Client: The target is a DUF2294 family protein from Actinomycetota.

Target sequence: MAVSPEDRSGELGDARVPTDRERISTAIVHTYKREFGKGPESIRVHIADDTVMALLRGGFSIVEESLRRSGRAEVVRDQRRAFGDMVAPTLAAAVSEVIGREVVQVLADTSQDPDLSVVVFVLARA

Starting binder: MSEEEKEEEKQLSEEEFEKEAKKLIKEIKKEIDDLDDDEKEGLLGQLKMLLRLAKFNGNINILALNQIKVQILQMIKMVRINRKKQ

The two are predicted to dock like this:
Amino acid sequence: MAVSPEDRSGELGDARVPTDRERISTAIVHTYKREFGKGPESIRVHIADDTVMALLRGGFSIVEESLRRSGRAEVVRDQRRAFGDMVAPTLAAAVSEVIGREVVQVLADTSQDPDLSVVVFVLARA
Amino acid sequence: MSEEEKEEEKQLSEEEFEKEAKKLIKEIKKEIDDLDDDEKEGLLGQLKMLLRLAKFNGNINILALNQIKVQILQMIKMVRINRKKQ
């Protein structure tokens, strides 16, 4: 008489499966947090044909904001671009694993006002 | 080229570089101990990013660590200046 109905929840588990967009968003945020200890304040992922685009908003540290306010936005831009180059292969691998298609190119850029970064993953043609 | 510059350009093993990087992190932690938690987190995050970029670029040497130290000290200065302006 000791078995509760909740003990069988595995058979009735959540039927919702995250979309590829949601899985890619999670993977990108996790990669940023793992590699650098922080991620963006928000992320938007769009998938269309042979492209995946991620738009990352926010995530300036107090240090980066201080550099920007001191007229050194170019330092922030250059570091963000170098960082983007360093993590691009990791991001591409994460995207490819989720979507099941090869990423043949990663294109990225960053803005400091407003605080945005964009990463575009070009997928191998089907 | 001076003897000090030659010594600083010597390639370190990854283990040697990590040891020197940890010494630098400790030094910076002491330097910023008086700052707010958000400022400390931001500065240490920048230091770790610069260290990772040095490894990524193959600059596993004392010269890179000294350059990173100069950069992070400048960032600390900017943070302190901007505190006074608020």

Consultant: All structures and effects on binding here are a model's predictions, presumably reasonable guesses but not measurements.

Client: Is G45D expected to increase the binder's affinity for the target?

Consultant: Yes, an increase is expected, and this mutant becomes the current lead. Neither residue at this helix 3 position holds a steady contact. Elsewhere, binder L53 gains target F83, while binder Q46 and M49 lose contact with target V63 and Q79, respectively. Replacing flexible glycine may steady the helix, but the contacts don't explain the gain.

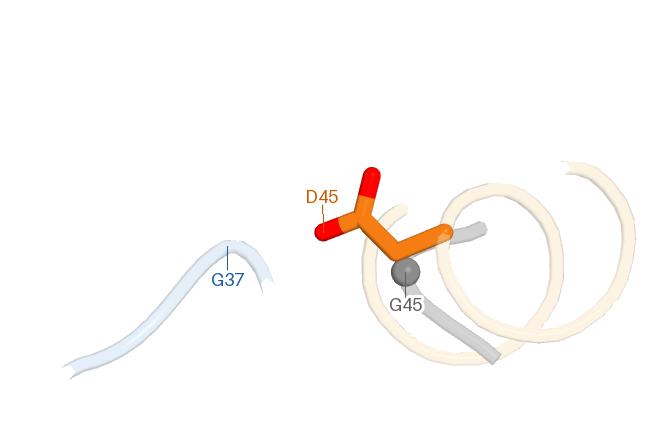
G45D near target G37, with the old side chain gray, the new one orange and target residues blue. In every panel, a dashed line is a polar contact in that particular model; the description keeps to bonds found in a majority of the models.

Client: Is R52L harmful or helpful?

Consultant: Very harmful, the predictions say. In helix 3, binder R52 forms a salt bridge with target E35, hydrogen-bonds to its backbone and rests against target M86. Leucine's side chain can make neither polar link, which may be why the mutant cannot be placed reliably.

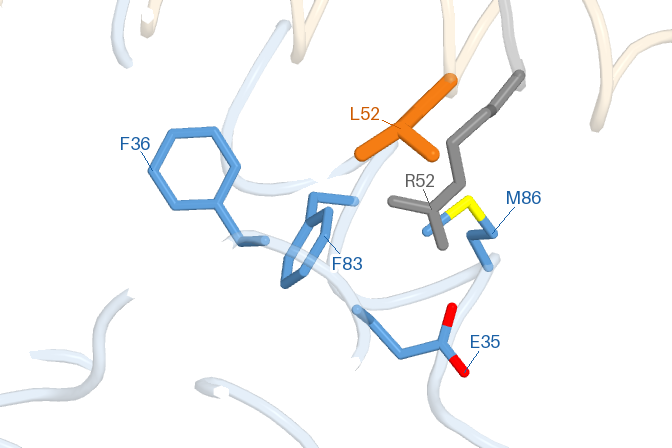
R52L with target E35, F36, F83 and M86.

Client: True or false: the E39Y, M49I mutant binds less tightly than the current lead.

Consultant: True, as modelled. Both sit in helix 3, where E39 grazes target I62 and M49 lies against target E35, F36 and F83. The mutant's placement is uncertain. Branched isoleucine may fit those aromatic rings less well than flexible methionine, but the tyrosine could also be responsible.

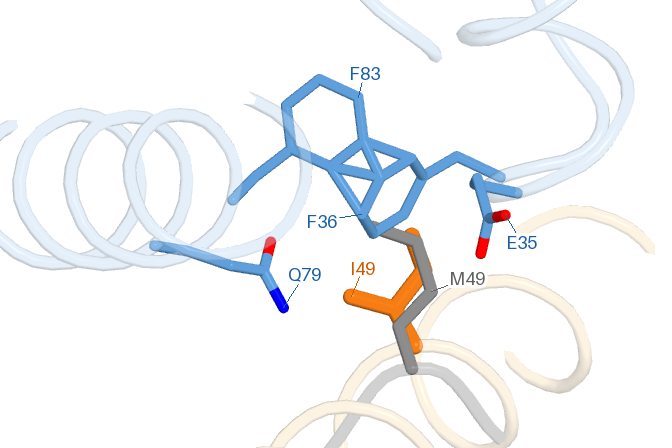
M49I with target E35, F36, Q79 and F83.

Client: Should F56T raise the affinity?

Consultant: No; a large decrease is expected. The ring of binder F56, in helix 3, covers target D85 and M86. Small, polar threonine probably cannot replace that broad surface, and no dependable binding arrangement emerges.

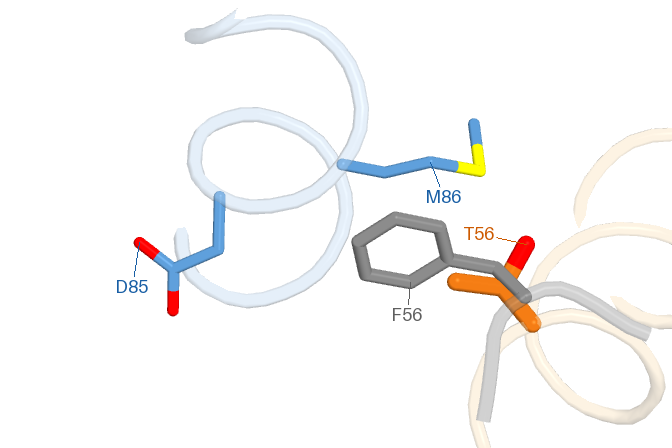
F56T with target D85 and M86.

Client: Does R52K hurt or help?

Consultant: Neither, in the model, so the current lead stays. Lysine keeps the salt bridge and backbone hydrogen bond to target E35, plus the contact with M86. Either long, positive side chain seems to serve.

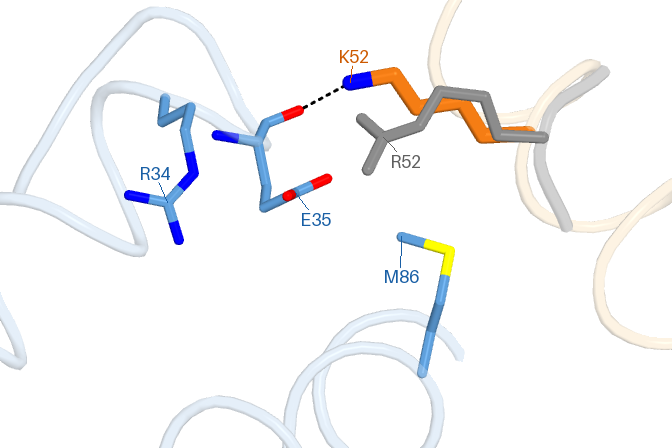
R52K with target R34, E35 and M86.

Client: True or false: E4V weakens binding.

Consultant: False; predicted binding is roughly equal. This helix 1 position has no lasting contact with the target as either glutamate or valine.

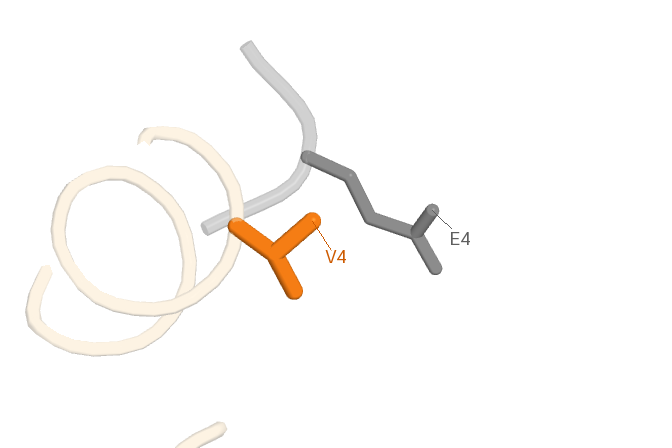
E4V, with the old binder overlaid on the new pose and no target residue close enough to draw.

Client: Is R52Q expected to increase affinity?

Consultant: No; a steep drop is expected, with no reliable placement on the target. Glutamine can hydrogen-bond, but it is shorter than arginine and uncharged. Taken with leucine and lysine, this suggests that target E35 needs a long, positive partner.

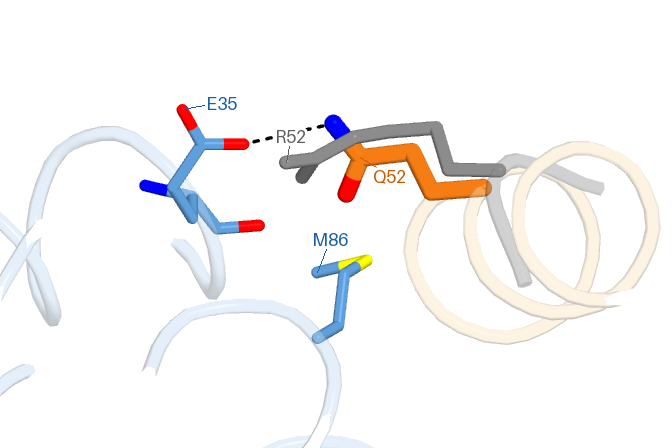
R52Q with target E35 and M86.

Client: Are E39T and F56M together harmful or helpful?

Consultant: Very harmful, by prediction. Binder E39 only brushes target I62, whereas F56 lies against target D85 and M86, and the mutant has no trustworthy pose. Given F56T, I suspect the lost ring, although the two edits aren't separated.

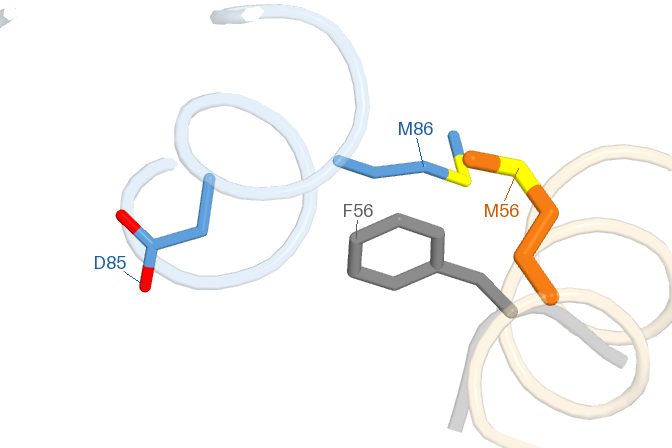
F56M with target D85 and M86, the mutant overlaid on the earlier design's pose.

Client: True or false: the M78A mutant binds less tightly than the current lead.

Consultant: False; it is predicted to bind more tightly and becomes the current lead. In helix 4, methionine touches target L67, while alanine touches both S66 and L67. The small, helix-friendly side chain may let the two helices settle closer.

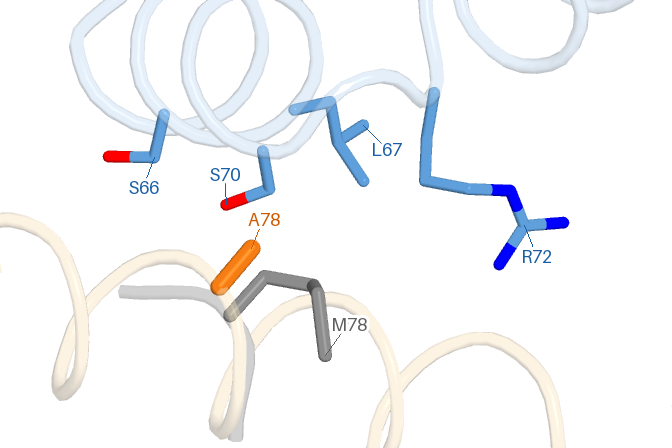
M78A with target S66, L67, S70 and R72.

Client: Would N82D increase affinity?

Consultant: No; no change is expected, so it isn't kept. In helix 4, asparagine hydrogen-bonds to target S70 and the backbone of S66, and touches R69. Aspartate bonds to S66 and adds a salt bridge with R69 but loses the S70 bond, apparently an even trade.

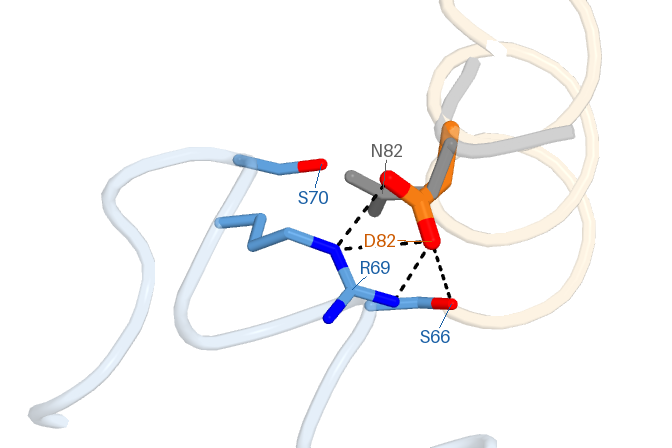
N82D with target S66, R69 and S70.

Client: Is combining L50H, R52K, L53I and N82D harmful or helpful?

Consultant: Helpful, as computed, and all four enter the current lead. In helix 3, L50 only skims target Q79 and F83, whereas H50 hydrogen-bonds to Q79. Binder M49 also regains Q79. I53, like leucine, nestles against target A82, F83 and M86. Binder K52 keeps the bridge to target E35, and D82 makes one to target R69. Those last two edits were neutral singly, which points toward H50 or I53, but neither is isolated.

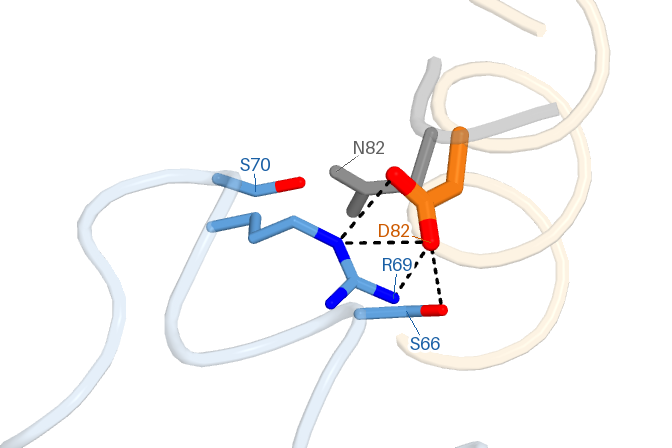
N82D, one of the four edits, with target S66, R69 and S70.

Client: True or false: E9S with K40Q loosens binding.

Consultant: False; modelled binding is about the same. Neither binder position, in helix 1 and helix 3 respectively, steadily touches the target before or after, so those charges seem dispensable.

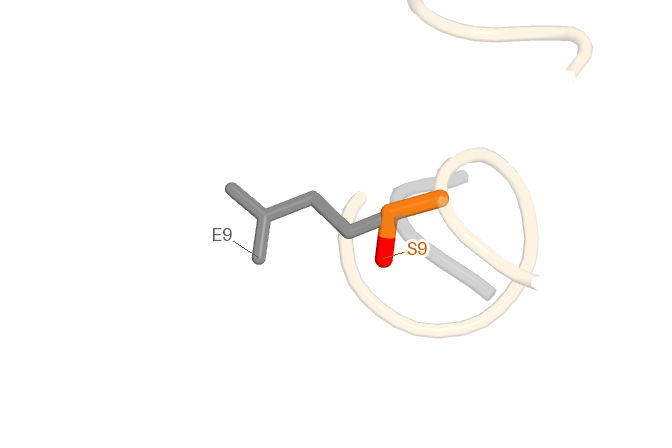
E9S, with no target residue close enough to draw.

Client: Are D45F and M75I expected to increase affinity?

Consultant: No; a large decrease is expected. Binder F45 presses on target F36 and G37, which aspartate only grazes. In helix 4, M75 spans target V63 and L67, but isoleucine keeps only L67. Binder H50 also loses its bond to target Q79, and A78 its contact with target S66. The bulky ring or the shorter, branched isoleucine may shift the fit.

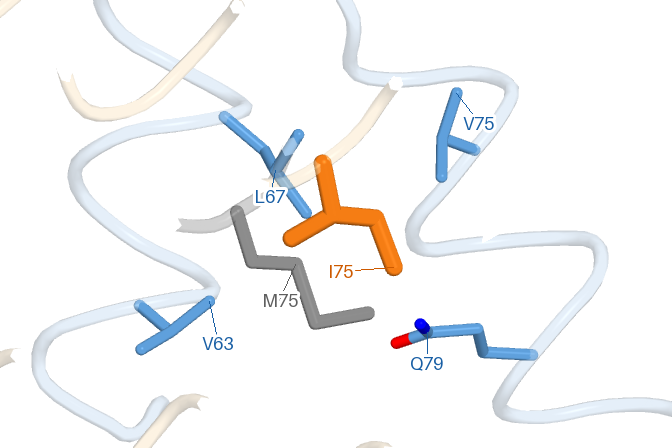
M75I with target V63, L67, V75 and Q79.

Client: Do M49V, K52R, D82N and K85N together hurt or help?

Consultant: They hurt, in the prediction. Binder V49 keeps target F36 but loses Q79 and F83, and H50 touches Q79 without its hydrogen bond. R52 still pairs with target E35. In helix 4, N82 gives up the bond to target S66 and the bridge to R69, and N85 loses a faint R69 contact. Since the swaps at 52 and 82 reverse individually neutral edits, valine's short reach is my suspect, though it isn't isolated.

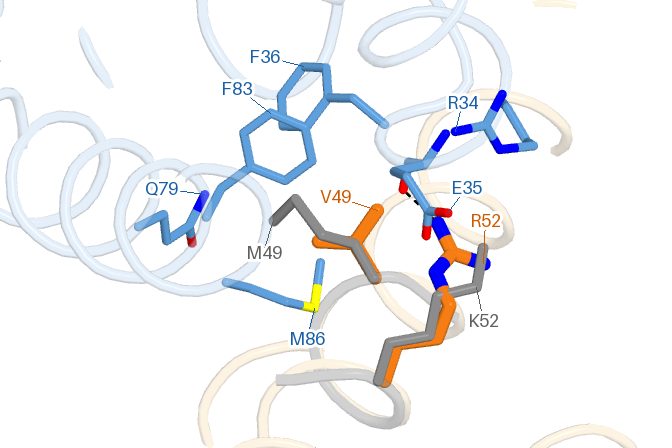
K52R and M49V with target R34, E35, F36, Q79, F83 and M86.

Client: True or false: the D38F, L43W mutant binds less tightly than the current lead.

Consultant: True, according to the model. In helix 3, position 38 still just brushes target I62, and W43 meets target V63 as leucine does. Binder H50, M75 and V79 gain contacts, but Q46 and M75 lose target V63, and A78 loses target S66. Tryptophan may crowd its neighbors off V63, though F38 could contribute.

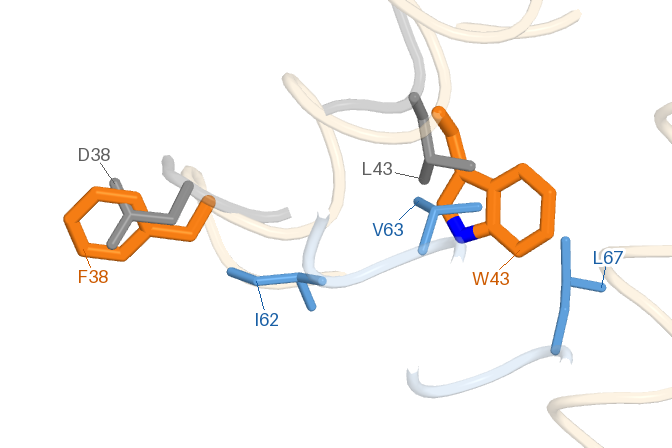
L43W and D38F with target I62, V63 and L67.

Client: Should Q46H increase affinity?

Consultant: No; little change is expected. In helix 3, histidine keeps glutamine's contact with target V63 and hydrogen bond to Q79, adding contacts with F36 and E64 and a bond to S61. Binder D82 loses some packing against target R69. More contacts need not mean a better design.

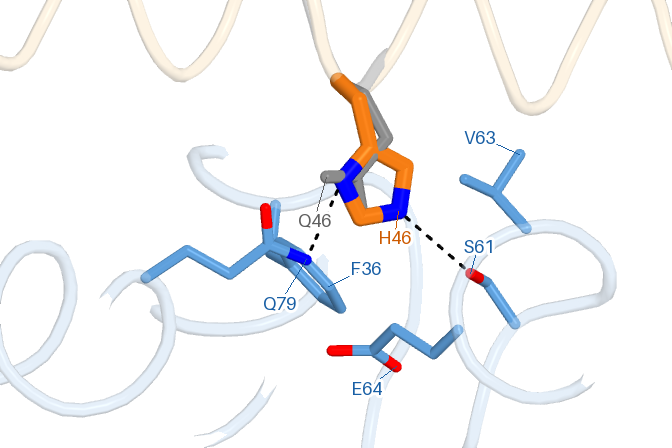
Q46H with target F36, S61, V63, E64 and Q79.

Client: Is Q74I harmful or helpful?

Consultant: Neither, as predicted. In helix 4, glutamine has no steady partner and isoleucine only skims target L67 and R72, probably burying too little surface to matter.

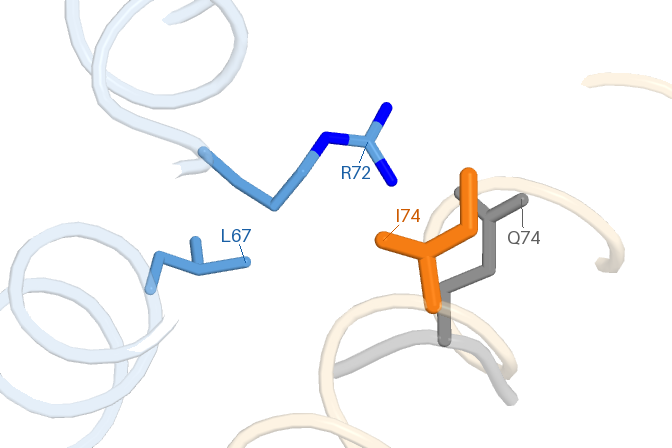
Q74I with target L67 and R72.

Client: True or false: K85T weakens binding.

Consultant: False; computed binding is roughly equal, and the current lead stands. Threonine drops the binder lysine's glancing contact with target R69, a meeting of like charges that probably offers little.

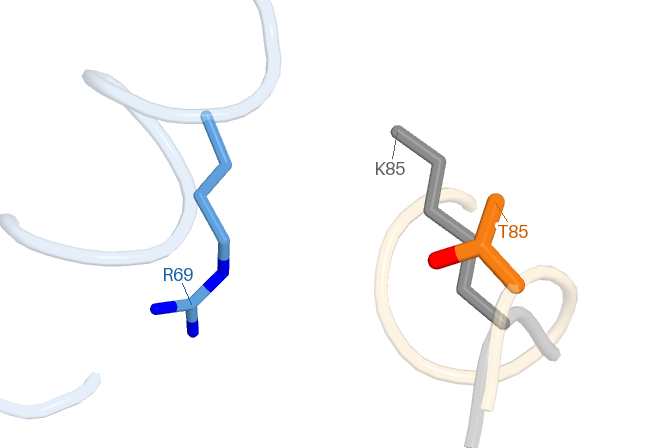
K85T with target R69.

Client: Are E39D and G42S expected to increase affinity?

Consultant: Yes, an increase is expected, and both are kept. In helix 3, G42 hardly reaches target V63, whereas serine hydrogen-bonds to its backbone and sits against I62. The shorter D39 has less contact with target I62 than glutamate does. The serine's bond is a plausible cause, but neither edit is tested alone.

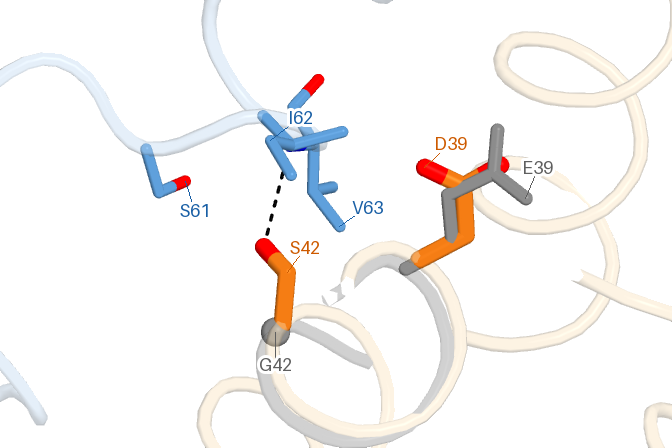
G42S and E39D with target S61, I62 and V63.

Client: Which design is best overall?

Consultant: That last mutant, which is predicted to bind far better than the start, with a confidently modelled interface. It carries E39D, G42S, G45D, L50H, R52K, L53I, M78A and N82D.

Final binder: MSEEEKEEEKQLSEEEFEKEAKKLIKEIKKEIDDLDDDDKESLLDQLKMHLKIAKFNGNINILALNQIKVQILQMIKAVRIDRKKQ

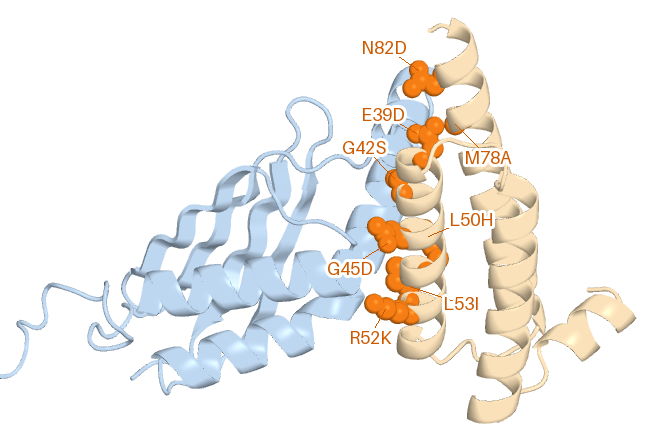
The whole final complex, with the target pale blue, the binder pale orange and side chains that differ from the start as orange spheres.

Client: What does this target want from a binder?

Consultant: The predictions favor hydrophobic contact from helices 3 and 4, edged with polar links. The clearest needs are lysine or arginine at binder 52 for target E35, and a large side chain, so far best as phenylalanine, at binder 56 over target D85, M86 and P89. Binder M49 and I53 cover the patch of target F36, A82, F83 and M86, while binder L43, M75 and V79 surround target V63. Small alanine suits binder 78, against target S66 and L67.

Among polar positions, the model accepts glutamine or histidine at binder 46 for target Q79, and asparagine or aspartate at binder 82 for target S66. It prefers aspartate to glycine at binder 45. Binder S42 and H50 add hydrogen bonds to target V63 and Q79, though their benefit is seen only in combination.

The predictions argue against an uncharged residue at binder 52 or losing the ring at 56. Less certainly, since these edits come in groups, avoid branched replacements for binder M49 and M75, and bulky aromatics at 38, 39, 43 and 45.